The site on this target posed a problem of mixed chemistry: a helical surface on which hydrophobic side chains lay among threonines, lysines and glutamate. A binder had to cover the nonpolar parts without leaving polar groups stranded away from water. The target was a looped-hinge helix DNA binding domain protein of the AbrB family, from Halanaerobiales, and the binder was a 94-residue minibinder. All the structures and binding outcomes described here came from a model, and none was measured.

Target sequence: MRATGIVRKIDNLGRVVIPKEIRTKMKIDNGNTLEIFVDKDDTVVLKKYSPVKELGNLKSYIDTLEETTDCKVIISDTDKILETSSQLKDYSGHVLGSKVKDIIKSRKTRVINNAQDEDLCVDFRTKEENLGSLLVTPVVKQGDILGAVILSSTKKQLGNFEKKISKITAKVISKKLGL

Starting binder: GSAEEERAEAIRVVPAAVRITMVAAGRPPPPGTRFRAEVDPSGILLIYATDSPDPDDPKAWKPVALAKLDPDGRLTLYLFESPEEGEAAARRFR

Predicted complex (target, then binder):
């Protein structure tokens, strides 16, 4: 363990600020979930936690959404794409783009029209220059942002039906996470 | 929208919700499974599913869930725990 030289006081509500430099290095954003441990020396340890990643069987959710909506599907945690439709497999594991992260932080379902690769992920370019429309639905449990369900289509507008199905899926995932 | 339009939308949305709920329960429907709903006057839906290649055979359709659309627009789903529970619900629904 290396000393940072950083000292913070806990306030009367039990809050302590994690410095921005540390949050940036660990890729901790607003709404991310941290697990808190107390070890043998009464040291408090904060660990980044990705409950959607630990859910398992994300492919079954994707396959069902594809069948139901006729859209390509992406499931992410708050940082990275976790699982995708086979046509979008190359995006898997890449860091989410800022537009998608902003929508996730808003806790509201939003559509990005004429989405580009950089809207979806930061460090990846594909042969597909245009993802069409992206319908981004945050997965939220008790106010905590846990990830997103994202539908993609180049063939049709993403309307009320797709929004409802995406929101239902996000709610079902959040209930399964058991937090 | 009219009550008829809301019922029609519920009928379109509920089968998809049942599919997703079955996945979450560890009971993913086989690919190609079809769903349909019967609606009573109170707005309760009885959802049937089939993976049969002959969907015109009425015996191919099995009751799998109940759904309720609350007046505030909330959708509540209950997956039957057994085929016997589903058949009992279907008899009472008729």
């Amino acid at each position: 363990m290396r000393a940072t030289g950083i000292v913070r006081k806990i306030d009367n509500l039990g809050r302590v600020v994690i410095p921005k430099e540390i949050r940036t290095k660990m890729k901790i954003d607003n709404g991310n979930t941290l697990e808190i441990f107390v070890d043998k020396d009464d040291t408090v340890v904060l660990k980044k936690y990705s409950p959607v990643k630990e859910l398992g069987n994300l492919k079954s959710y994707i396959d069902t959404l594809e069948e139901t909506t006729d859209c390509k599907v992406i499931i992410s945690d708050t940082d990275k794409i976790l699982e995708t439709s086979s046509q979008l497999k190359d995006y898997s594991g890449h860091v989410l783009g800022s537009k998608v992260k902003d929508i996730i932080k808003s806790r509201k379902t939003r559509v990005i029209n004429n989405a580009q690769d950089e809207d979806l992920c930061v460090d990846f370019r594909t042969k597909e220059e245009n993802l069409g429309s992206l319908l981004v639905t945050p997965v939220v449990k008790q106010g905590d942002i846990l990830g997103a369900v994202i539908l993609s289509s180049t063939k049709k507008q993403l309307g009320n039906f797709e929004k409802k199905i995406s929101k239902i899926t996000a709610k079902v995932i959040s209930k399964k996470l058991g937090l | 929208g009219s009550a008829e339009e809301e019922r029609a939308e519920a009928i379109r949305v509920v089968p998809a919700a049942v599919r997703i709920t079955m996945v979450a329960a560890g009971r993913p429907p086989p690919p190609g499974t079809r769903f349909r709903a019967e609606v009573d006057p109170s707005g309760i839906l009885l959802i049937y599913a089939t993976d049969s290649p002959d969907p015109d055979d009425p015996k191919a359709w099995k009751p799998v869930a109940l759904a309720k659309l609350d007046p505030d627009g909330r959708l509540t789903l209950y997956l039957f725990e057994s085929p016997e529970e589903g058949e009992a619900a279907a008899r009472r629904f008729r």

The starting design met the target through its first helix. At one end, binder E9 hydrogen-bonded to target N160 and formed a salt bridge with K164, while binder R12 and V13 rested on target F161. In the middle, binder A16 lay against target T68 and I165, A17 against I168, R19 against T64, and I20 against T169 and V172. Farther along, binder V23 touched target S60 and Y61, and binder A24 touched Y61 and made a backbone hydrogen bond to K176. Each round modified the incumbent, the best design up to that point, and was judged against it.

Round 1 made the mutation R19M in the binder's first helix, and it came out far ahead in the prediction. The arginine had leaned on target T64 without forming a salt bridge, whereas the methionine reached both T64 and T68. A flexible, uncharged side chain probably suited the methyl groups of these threonines better than one carrying a charge that needed solvation. The variant became the incumbent.

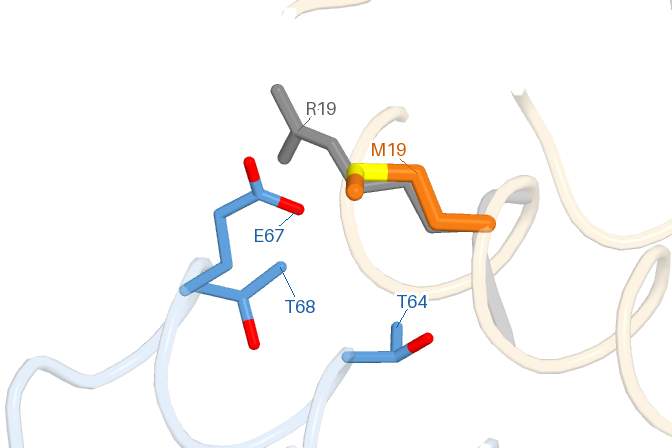
Binder R19M beside target T64, E67 and T68, with the old side chain in gray, the new one in orange and the target's residues in blue. Dashes in these pictures mark polar contacts in a single prediction; a bond that most other predictions lack is treated as absent in the text.

Round 2 tried K62R, in the binder's third strand, and the prediction was essentially unchanged. Neither side chain kept up any contact with the target, and the exchange preserved the positive charge. The incumbent retained K62.

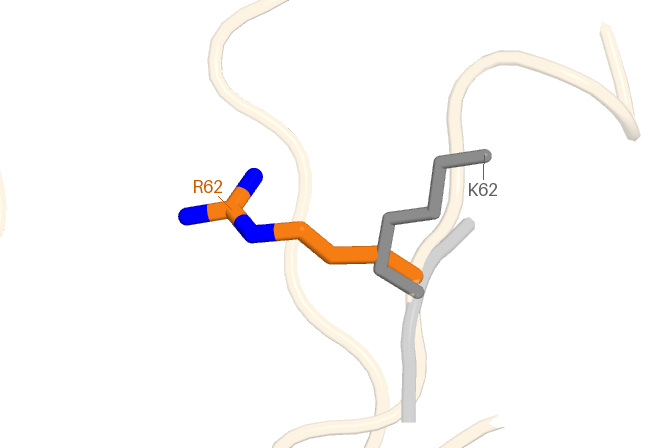
Binder K62R, with no target residue near enough to be drawn.

Round 3 combined E9A in the first helix with G32D in a loop, and the pair was less likely to bind, by the model. Alanine gave up the glutamate's hydrogen bond to target N160, along with its packing and salt bridge with K164. Binder G32 had grazed target E67, but the aspartate made no lasting contact, perhaps because the like charges repelled. Binder M19 also lost touch with target T64. Either mutation could have been responsible, and both were dropped.

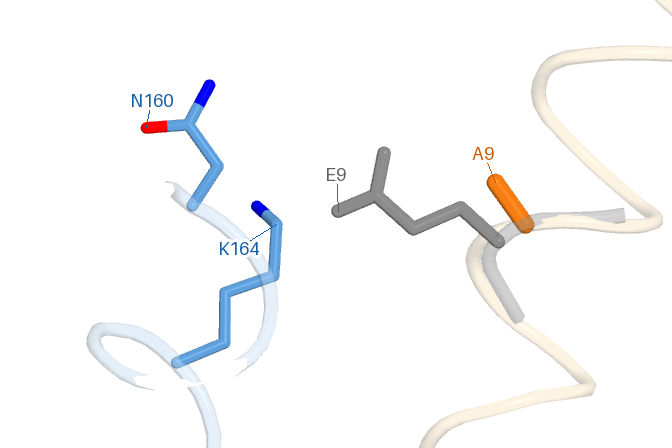
Binder E9A with target N160 and K164.

Round 4 paired L45A and T76S, in the binder's second and fourth strands, and the result was superior by the score. Neither position held a contact with the target before or after. Elsewhere, the backbone of binder G32 gained a hydrogen bond to target E67, while binder E9 lost its packing and salt bridge with K164, so that bridge was apparently dispensable. The smaller side chains may have let the binder settle differently, but the contacts gave no clear explanation and neither mutation could be credited alone. Both passed into the new incumbent.

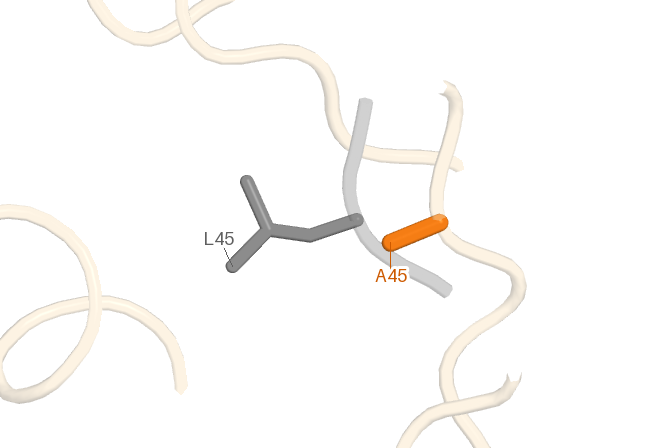
Binder L45A, with no target residue within drawing range.

Round 5 introduced A16G in the middle of the first helix, and it fell far behind in the prediction. The alanine's methyl group had nestled against target T68 and I165, and without it the model could not place the binder with confidence. Glycine probably left a gap in the packing and made the helix less stable as well. A16 stayed.

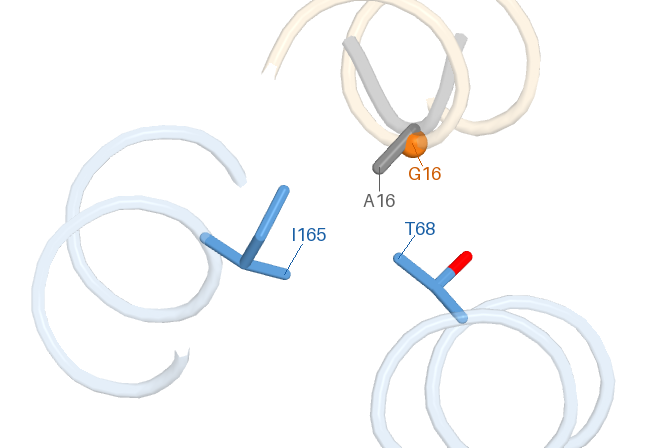
Binder A16G with target T68 and I165.

In round 6, the loop mutation P28Y proved inferior by the score. The proline had only brushed target S60, whereas the tyrosine lay against N57 and S60 and hydrogen-bonded to N57. The added contacts therefore did not explain the result. One possibility was that proline's hold on the loop's shape mattered more than extra contact at the polar rim of the site. The mutation was discarded.

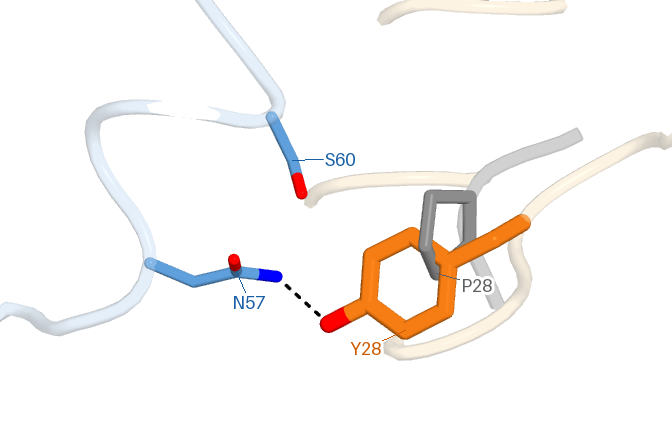
Binder P28Y with target N57 and S60.

Round 7 tested the loop mutation G32Y, which the model judged less likely to bind. The glycine's backbone hydrogen bond to target E67 disappeared, and the tyrosine found no stable partner. Binder E9 regained its packing against target K164, but binder M19 came away from T68. This loop may have needed glycine's small size or backbone freedom to approach the target, a reading also consistent with the earlier pair containing G32D. The incumbent kept G32.

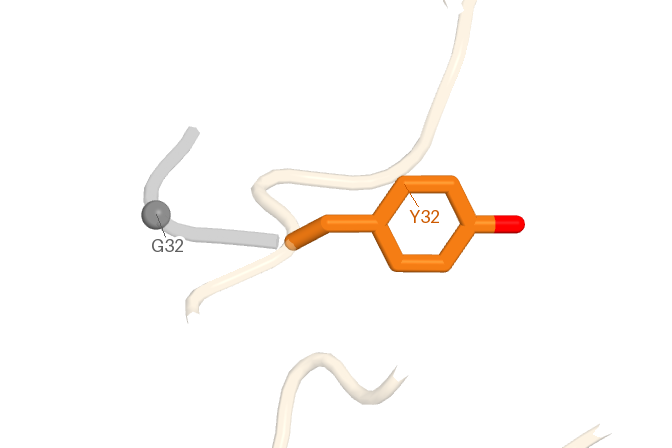
Binder G32Y, with the old binder superimposed on the new pose and no target residue close enough to show.

Round 8 placed A24R at the far end of the first helix, and it was greatly inferior by the score. The alanine had sat close enough to the target for its backbone to hydrogen-bond with K176. With arginine, the model found no reliable arrangement of the complex. The long side chain was probably too bulky for so close an approach, and its charge may have been unwelcome beside the lysine. It was not kept.

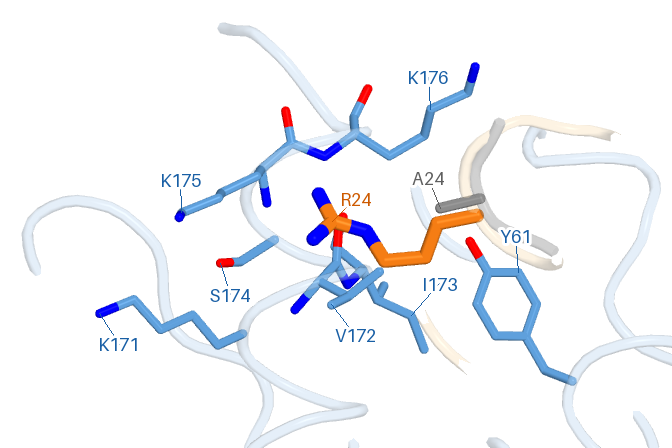
Binder A24R, laid onto the earlier design's pose, among target Y61, K171, V172, I173, S174, K175 and K176.

With A16N in round 9, the design became much less likely to bind, by the model. The alanine's fit against target T68 and I165 gave way to a complex with no dependable pose. Asparagine is larger, more polar and less suited to a helix than alanine, and its amide would presumably have been hard to satisfy against the isoleucine. The incumbent was unchanged.

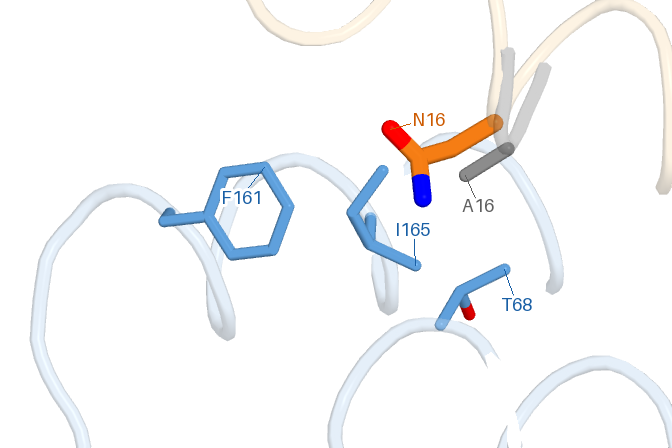
Binder A16N with target T68, F161 and I165.

Round 10 brought P15I to the first helix and came out ahead in the prediction. Neither residue at this position was in sustained contact with the target. Binder E9 came to rest on target F161, while binder G32 lost its hydrogen bond to E67. Proline lacks the backbone NH that helical hydrogen bonding needs, so replacing it may have regularized the helix that carried the interface. This design took over as the incumbent.

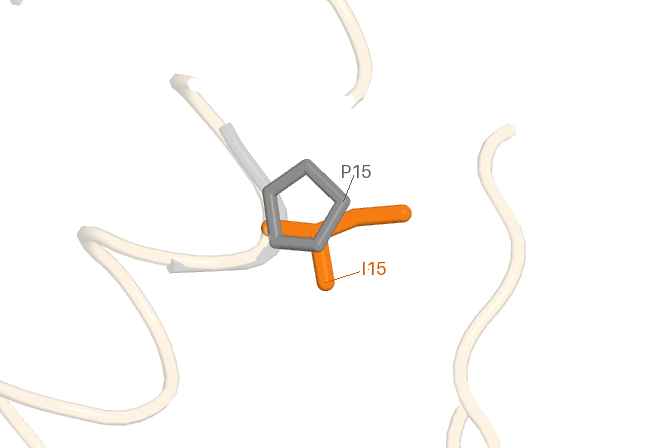
Binder P15I, with no target residue near enough to appear.

Round 11 joined T21F in the first helix to F35W in the first strand, and the pair finished about level in the prediction. The threonine had scarcely reached target V172, and the phenylalanine settled against it, but binder A24 lost contact with target Y61. Position 35 had no regular contact with the target as either aromatic residue. Neither mutation was carried forward.

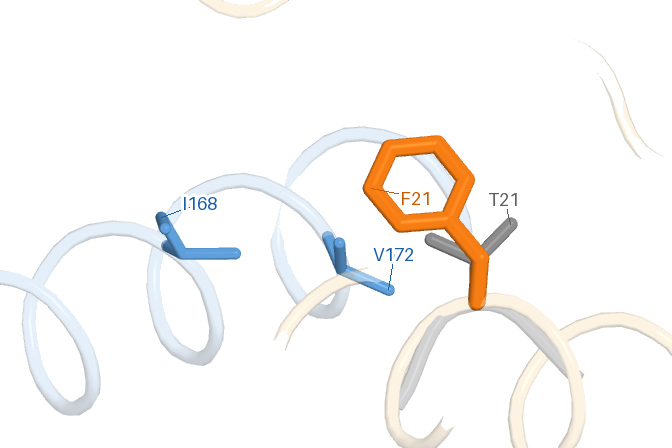
Binder T21F, from the double mutant, with target I168 and V172.

Round 12 made T21F alone, and it was neither superior nor inferior by the score. Again the ring met target V172 while binder A24 parted from target Y61, so one hydrophobic contact may simply have been traded for another. The similar outcomes with and without F35W suggested that the tryptophan had mattered little. T21 remained.

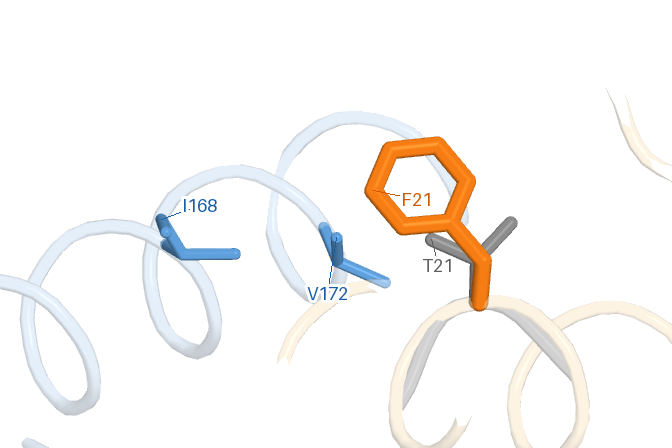
Binder T21F, as a single mutation, with target I168 and V172.

The mutation in round 13 was A24V, which landed far behind in the prediction. Valine preserved the alanine's contact with target Y61 and its backbone hydrogen bond to K176, and added packing against V172 and K176. However, binder I20 lost the contact with Y61 that it had in the incumbent. Since both valine and arginine fared badly here, size was the likeliest common cause: even a small branched side chain may have propped the helix out of its preferred seat. Alanine was retained.

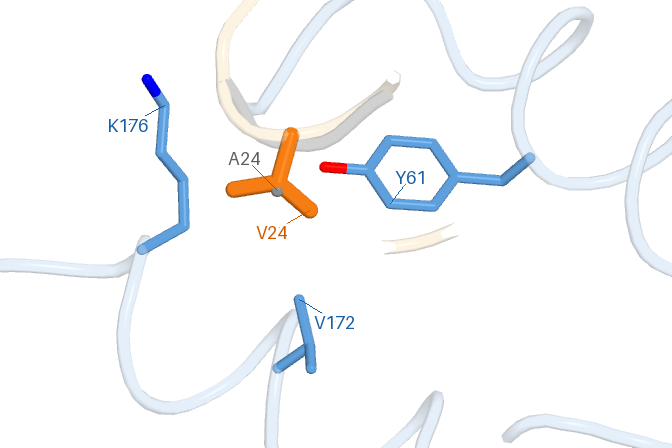
Binder A24V with target Y61, V172 and K176.

Round 14 tried P83E in the binder's second helix, and the design was about as likely to bind as the incumbent, by the model. Neither proline nor glutamate engaged the target. A contact appeared between binder L75 and target I168, but it brought no evident benefit, and the mutation was left out.

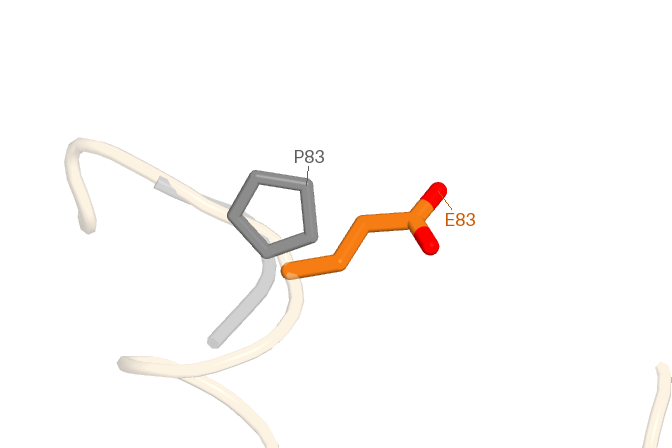
Binder P83E, with no target residue close enough to be included.

Round 15 substituted A16K, and the variant was far inferior by the score. The alanine had fitted against target T68 and I165, but with lysine the model gave no trustworthy pose. A long, charged side chain probably could not be accommodated there. Together with glycine and asparagine, this pointed to a need for a small, nonpolar residue that favors a helix. The incumbent stood.

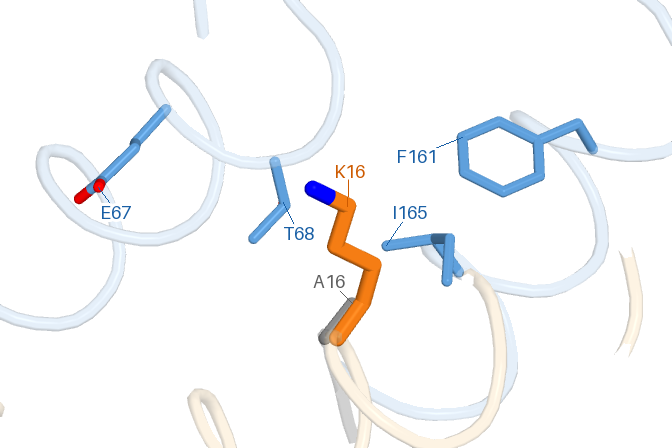
Binder A16K with target E67, T68, F161 and I165.

The best design overall was thus the one from round 10, carrying P15I, R19M, L45A and T76S. It came out far ahead of the start in the prediction, and its interface was modelled with confidence.

Final binder: GSAEEERAEAIRVVIAAVMITMVAAGRPPPPGTRFRAEVDPSGIALIYATDSPDPDDPKAWKPVALAKLDPDGRLSLYLFESPEEGEAAARRFR

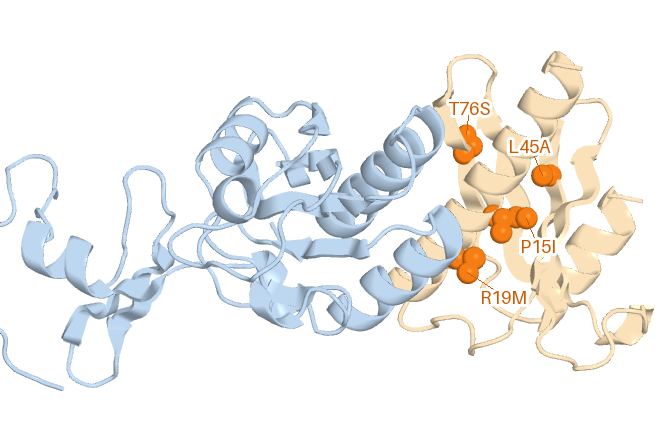
The whole final complex, with the target in pale blue, the binder in pale orange and the side chains that differ from the start as orange spheres.

For this target, the predictions favored a closely seated helix with a largely nonpolar face. Binder A16, against target T68 and I165, and binder A24, by target Y61 and K176, were the most sensitive positions tested, and alanine was strongly preferred to every replacement tried. Position 19 did better with uncharged methionine across target T64 and T68, and position 15 with isoleucine in place of proline. The rest of the final interface lay on positions never varied alone: binder E9, R12 and V13 on target F161, with V13 also on K164 and I165; A17 on I168; I20 on Y61, T169 and V172; and V23 on S60 and Y61, with a backbone hydrogen bond to N57. Away from the interface, the model favored A45 and S76 as a pair. It argued against extra bulk or charge at positions 16 and 24, glycine at 16, and tyrosine in place of the loop residues P28 and G32. Added contacts were a poor guide, and keeping the helix close to the target appeared to matter more.